# Swapping side chains on a minibinder for a Shewanella DUF2531 protein

How does a helix hold on to a surface made largely of glutamine, lysine and threonine? The site on this Shewanella DUF2531 family protein spans strands and loops where polar groups mingle with a few hydrophobic side chains, so a partner must reconcile packing with hydrogen bonding. All structures and binding effects here are computed, not measured, and may be mistaken.

Target: MALSRKKWNYIIIAASIMMISVLSYLDNQSTIPNDALPLFADDTPLVQLQLDEVWLKQQQGQWLCDSKVLNCQQWAKAWQTIKVSPMTLQADDFVAEGEQRQSLTIKIEQHQVQQWTLYPEQGLIQTQAGSWYQIPPSLRAGLIPVIDLNQH

Starting binder, 72 residues: SPRREAIRALFARARESFAEGDGLFTQDEWTEIFDFLFDLNIEEYTGKPLPPEEVARIDALIARLQAKVAAQ

The binder's first helix presents F11, R15 and F18, and its second presents a face running from Q27 to Y45. Every swap is in the binder, and each mutant is compared with the parent, the best design so far.

## R15->K/F38->L

Next to the parent, this mutant is predicted to bind far worse. R15 bonds to the target's D52 backbone and pairs with its E53, whereas lysine reaches target S103 instead. L38 gives up target Q50, and binder F18 loses its packing. The blame cannot be divided between the swaps, and the parent stays.

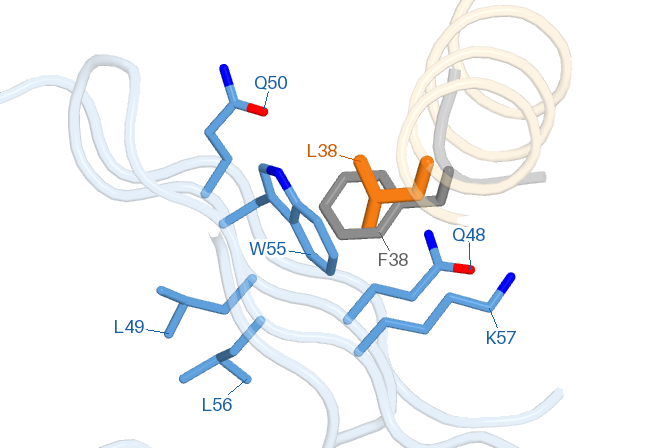
F38->L near target Q48, Q50, W55 and K57, with the old side chain gray, the new one orange and target residues blue. Here and below, any dashes link polar atoms that lie close in one sampled model; the description keeps to bonds found in a majority of the models.

## F38->M

The binder bearing F38->M is predicted to engage the target more tightly than the parent. Midway along the second helix, methionine keeps target Q48, W55 and K57 but releases Q50. Lost contact hardly explains a gain; perhaps a flexible chain settles among these residues more easily than a rigid ring. This mutant becomes the parent.

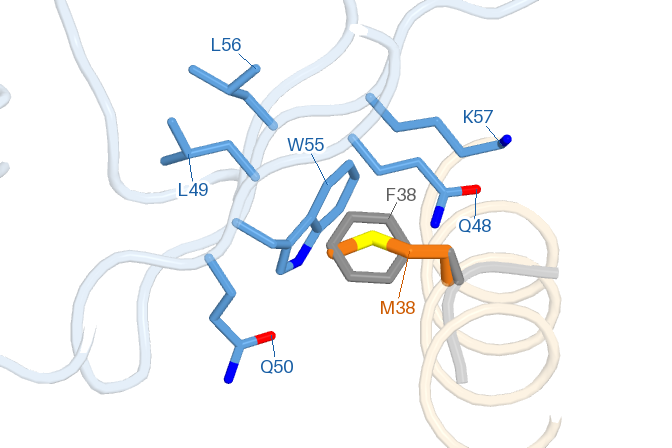
F38->M beside target Q48, Q50, W55 and K57.

## F18->Q/F34->Y

Once these swaps are made, the modelled grip is far looser, with no reliable placement on the target. In the parent, F18 lies against target Q115 and Q128, while F34 nestles among Q48 to Q50, T105 to K107 and V113. An added hydroxyl may crowd that central spot, though F18->Q could also be responsible.

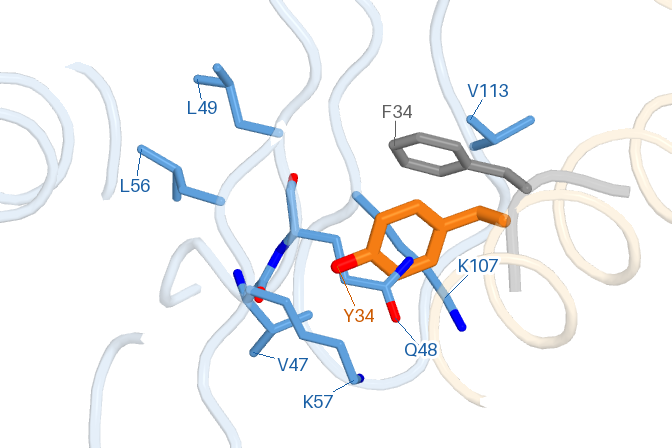
F34->Y, laid onto the parent's pose, with target Q48, L49, K107 and V113.

## Q27->L/M38->W

Predicted affinity after these swaps is greatly reduced, and the binding arrangement is uncertain. Leucine cannot make the parent's hydrogen bonds from Q27 to target Q128 and the V113 backbone. Tryptophan may also be too bulky between target W55 and K57.

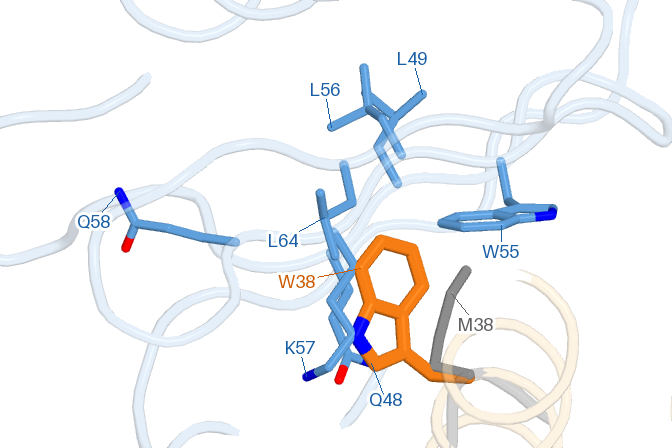
M38->W, overlaid on the parent's pose, near target Q48, W55 and K57.

## D28->Q/M38->F

With this pair, the binder is expected to bind less readily. Q28 retains the hydrogen bond to target Q112, and F38 regains target Q50, but binder D35 loses its bond to target Q48. Undoing the earlier methionine swap could account for the decline, so the effect of D28->Q stays unclear.

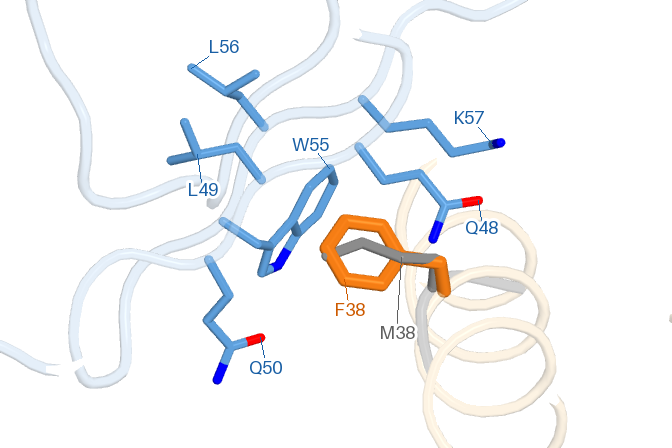
M38->F beside target Q48, Q50, W55 and K57.

## F18->I/I42->Y

Against the parent, this mutant is computed to bind worse. I18 holds target Q115 but not Q128, and Y42 keeps target K57, Q59 and L64 while leaving W55. Either loss may matter, and a new salt bridge from binder D39 to target K57 does not rescue the mutant.

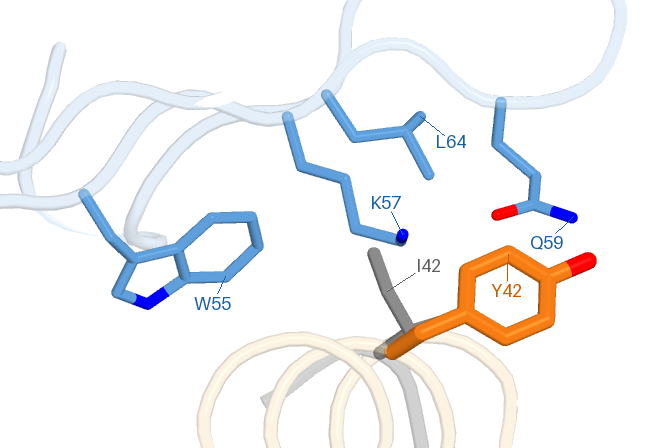
I42->Y with target W55, K57, Q59 and L64.

## F18->M/F34->N

The binder carrying these swaps is predicted to engage far less tightly. M18 retains only target Q128. N34 bonds to target Q48 and touches V113 but abandons the rest of the phenyl ring's surroundings, and the salt bridge from binder R15 disappears too. Lost central packing is a plausible cause, though not an isolated one.

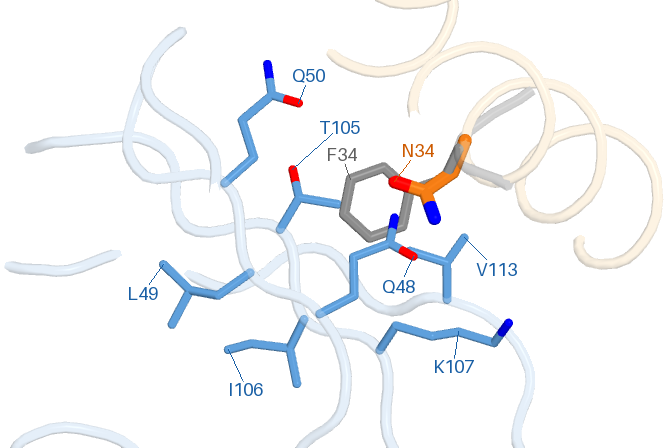
F34->N among target Q48, Q50, T105, K107 and V113.

## Y45->H

Once Y45->H is made, the binder is expected to grip about as tightly as the parent. At the end of the second helix, histidine keeps target L64, adds W55 and bonds to the C65 backbone. The extra contacts bring no clear benefit, so Y45 stays.

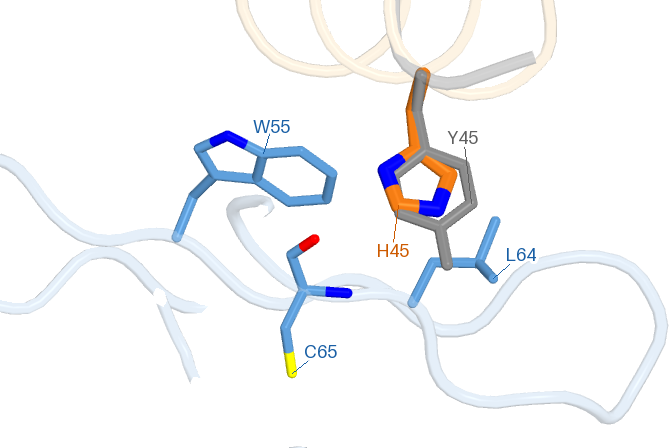
Y45->H beside target W55, L64 and C65.

## R15->N

Computed affinity after R15->N is sharply reduced. Asparagine only grazes target Q115, forfeiting the D52 backbone bond and the E53 salt bridge, while binder F11 and F18 also shed contacts. Since lysine misses D52 and E53 as well, arginine's reach and guanidinium group probably both count.

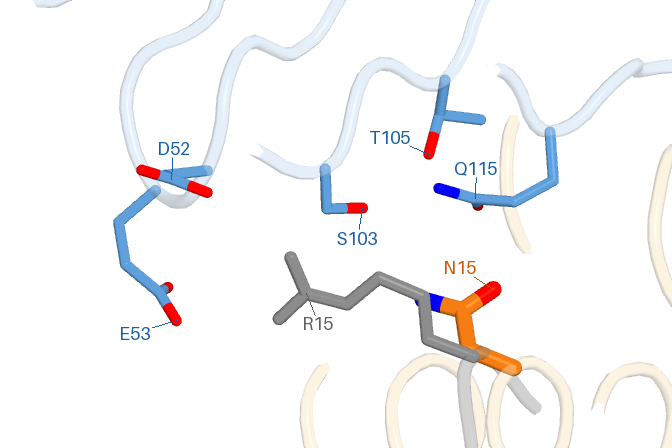
R15->N with target D52, E53 and Q115.

## N41->Q/I42->L

With these swaps, the binder is predicted to bind much less readily. Q41 stays on target W55 and gains a hydrogen bond to Q50, but L42 loses target W55 and L64. Isoleucine's branching may suit that hydrophobic patch better, although these modest changes do not fully explain so large a drop.

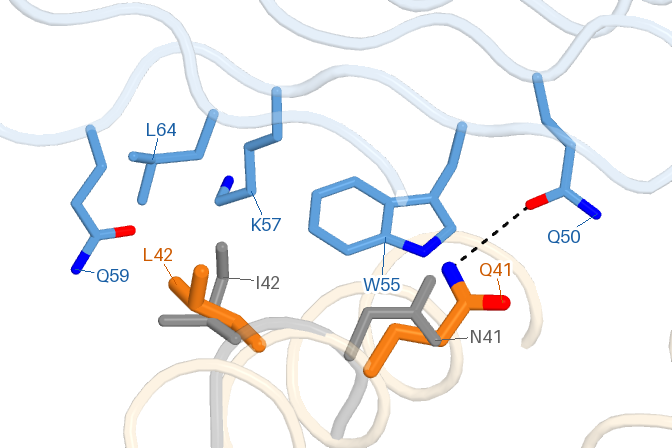
N41->Q/I42->L near target Q50, W55, K57 and L64.

## D35->E/D39->I

Compared with the parent, this mutant is modelled to bind far worse and finds no dependable pose. D35 bonds to target Q48 and pairs with K107, and a longer acid might overshoot them. D39 only brushes target K57, but isoleucine removes a negative charge near that lysine. Either swap could contribute.

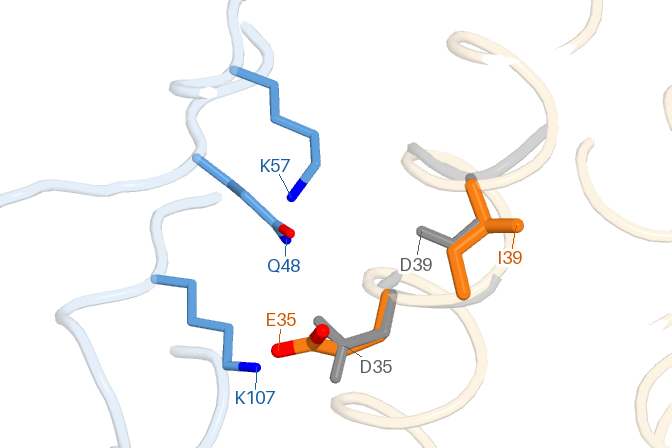
D35->E/D39->I, laid onto the parent's pose, with target Q48, K57 and K107.

## F18->Q/F34->R

The binder bearing this pair is expected to engage far less tightly, and its position is unresolved. Arginine would put positive charge near target K107, where phenylalanine offers nonpolar packing. Every mutant at 34 also alters 18, however, so the two effects remain entangled.

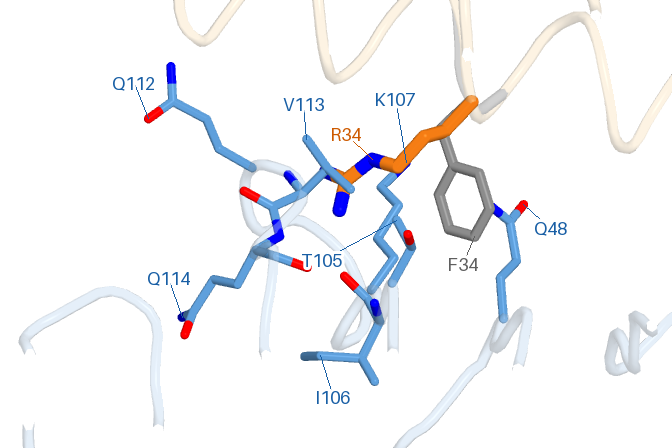
F34->R, overlaid on the parent's pose, near target T105, K107 and V113.

## Q27->N

Once Q27->N is made, the predicted grip is about the same. The shorter amide still rests on target Q112 but loses the bonds to Q128 and the V113 backbone, while binder T31 picks up Q112. Those bonds therefore seem dispensable. The parent keeps Q27.

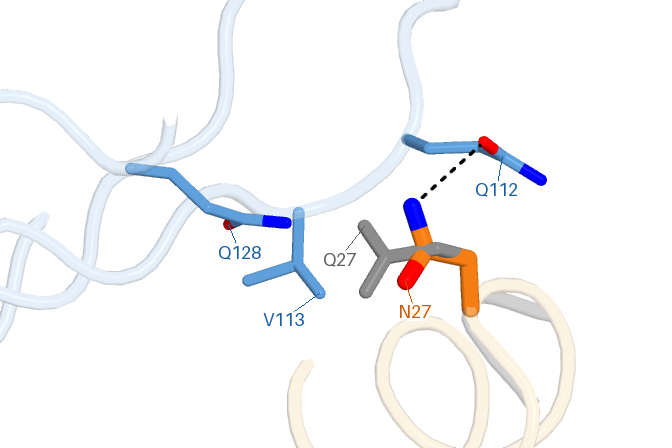
Q27->N beside target Q112, V113 and Q128.

## Q27->D/N41->D

Modelled affinity after these swaps is greatly reduced, with no trustworthy pose. Acids replace neutral amides next to target Q112 and W55, respectively. Because asparagine is tolerated at 27, shortening alone is an unlikely cause; the cost of burying charge at either position fits better.

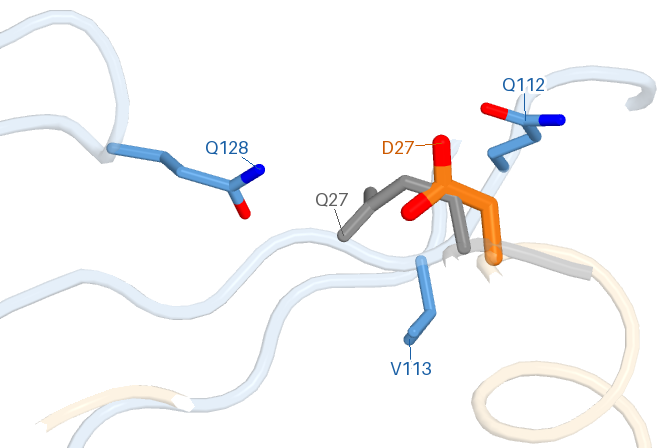
Q27->D with target Q112, V113 and Q128.

## W30->F/P51->S

With this pair, the binder is predicted to bind more readily. F30, early in the second helix, keeps target V113 and Q115 and adds T105, suggesting that the smaller ring seats well. Binder position 51 lies in a loop and makes no lasting target contact before or after. Neither swap is tested alone, and both pass into the new parent.

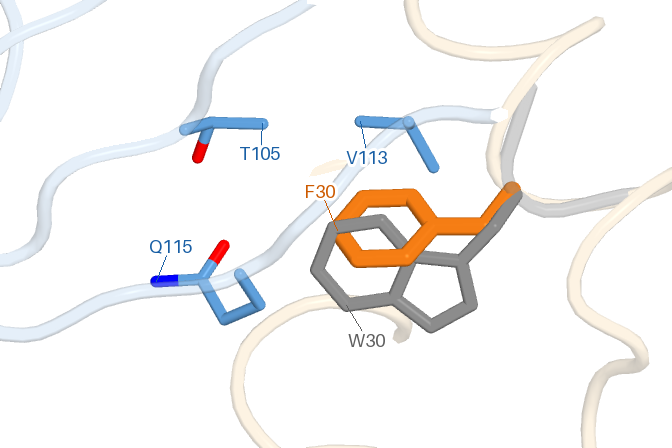
W30->F beside target T105, V113 and Q115.

## T31->S/I42->S

Next to the parent, this mutant is computed to bind far worse, and in a different pose. S31 leaves target K107, Q112 and V113 for Q114, Q128 and A129, while S42 moves from target W55, K57 and L64 to L37. Trimming both branched side chains may remove packing that keeps the helix in register.

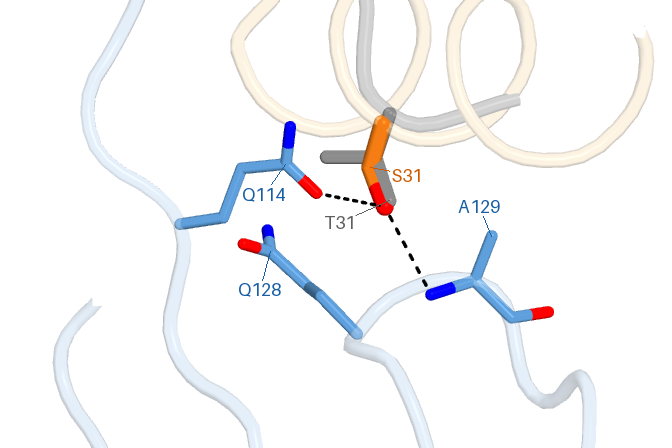
T31->S, with the parent laid onto the new pose, near target Q114, Q128 and A129.

## M38->Q

The binder bearing M38->Q is predicted to engage less tightly than the parent. Glutamine keeps target Q48 and W55 but loses K57, and binder F34 and D35 lose some packing. With length roughly conserved, the amide's polarity is the likely drawback. M38 stays.

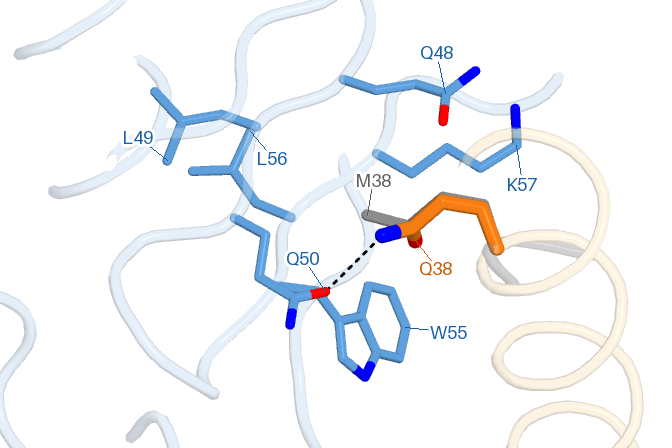
M38->Q beside target Q48, W55 and K57.

## What this target wants

The best design carries W30->F/F38->M/P51->S and is predicted to bind far better than the starting binder, in a confidently modelled pose.

Final binder: SPRREAIRALFARARESFAEGDGLFTQDEFTEIFDFLMDLNIEEYTGKPLSPEEVARIDALIARLQAKVAAQ

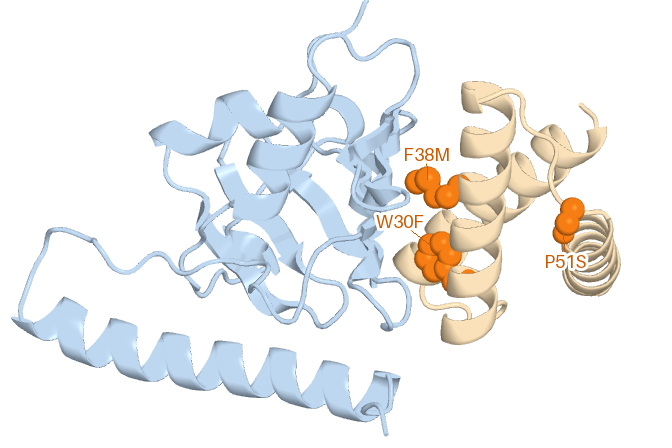
The final complex, with the target pale blue, the binder pale orange and side chains that differ from the start as orange spheres.

The predictions favor a mostly nonpolar stripe along the binder's second helix: F30 and F34 against target T105 and V113, T31 beside them, and M38 and I42 against target W55 and K57. On the first helix, F11 and F18 extend the packing. Polar anchors flank this stripe, with binder R15 reaching target D52 and E53, and binder D35 meeting target Q48 and K107.

Single swaps give the firmest guidance: keep arginine at 15, and prefer flexible, nonpolar methionine at 38 to phenylalanine or glutamine. Position 27 accepts either amide, and 45 takes tyrosine or histidine. Paired swaps argue more tentatively against replacing F18 or F34, reshaping T31, D35 or I42, or putting acids at 27 and 41. Extra hydrogen bonds alone are no assurance of better predicted binding here.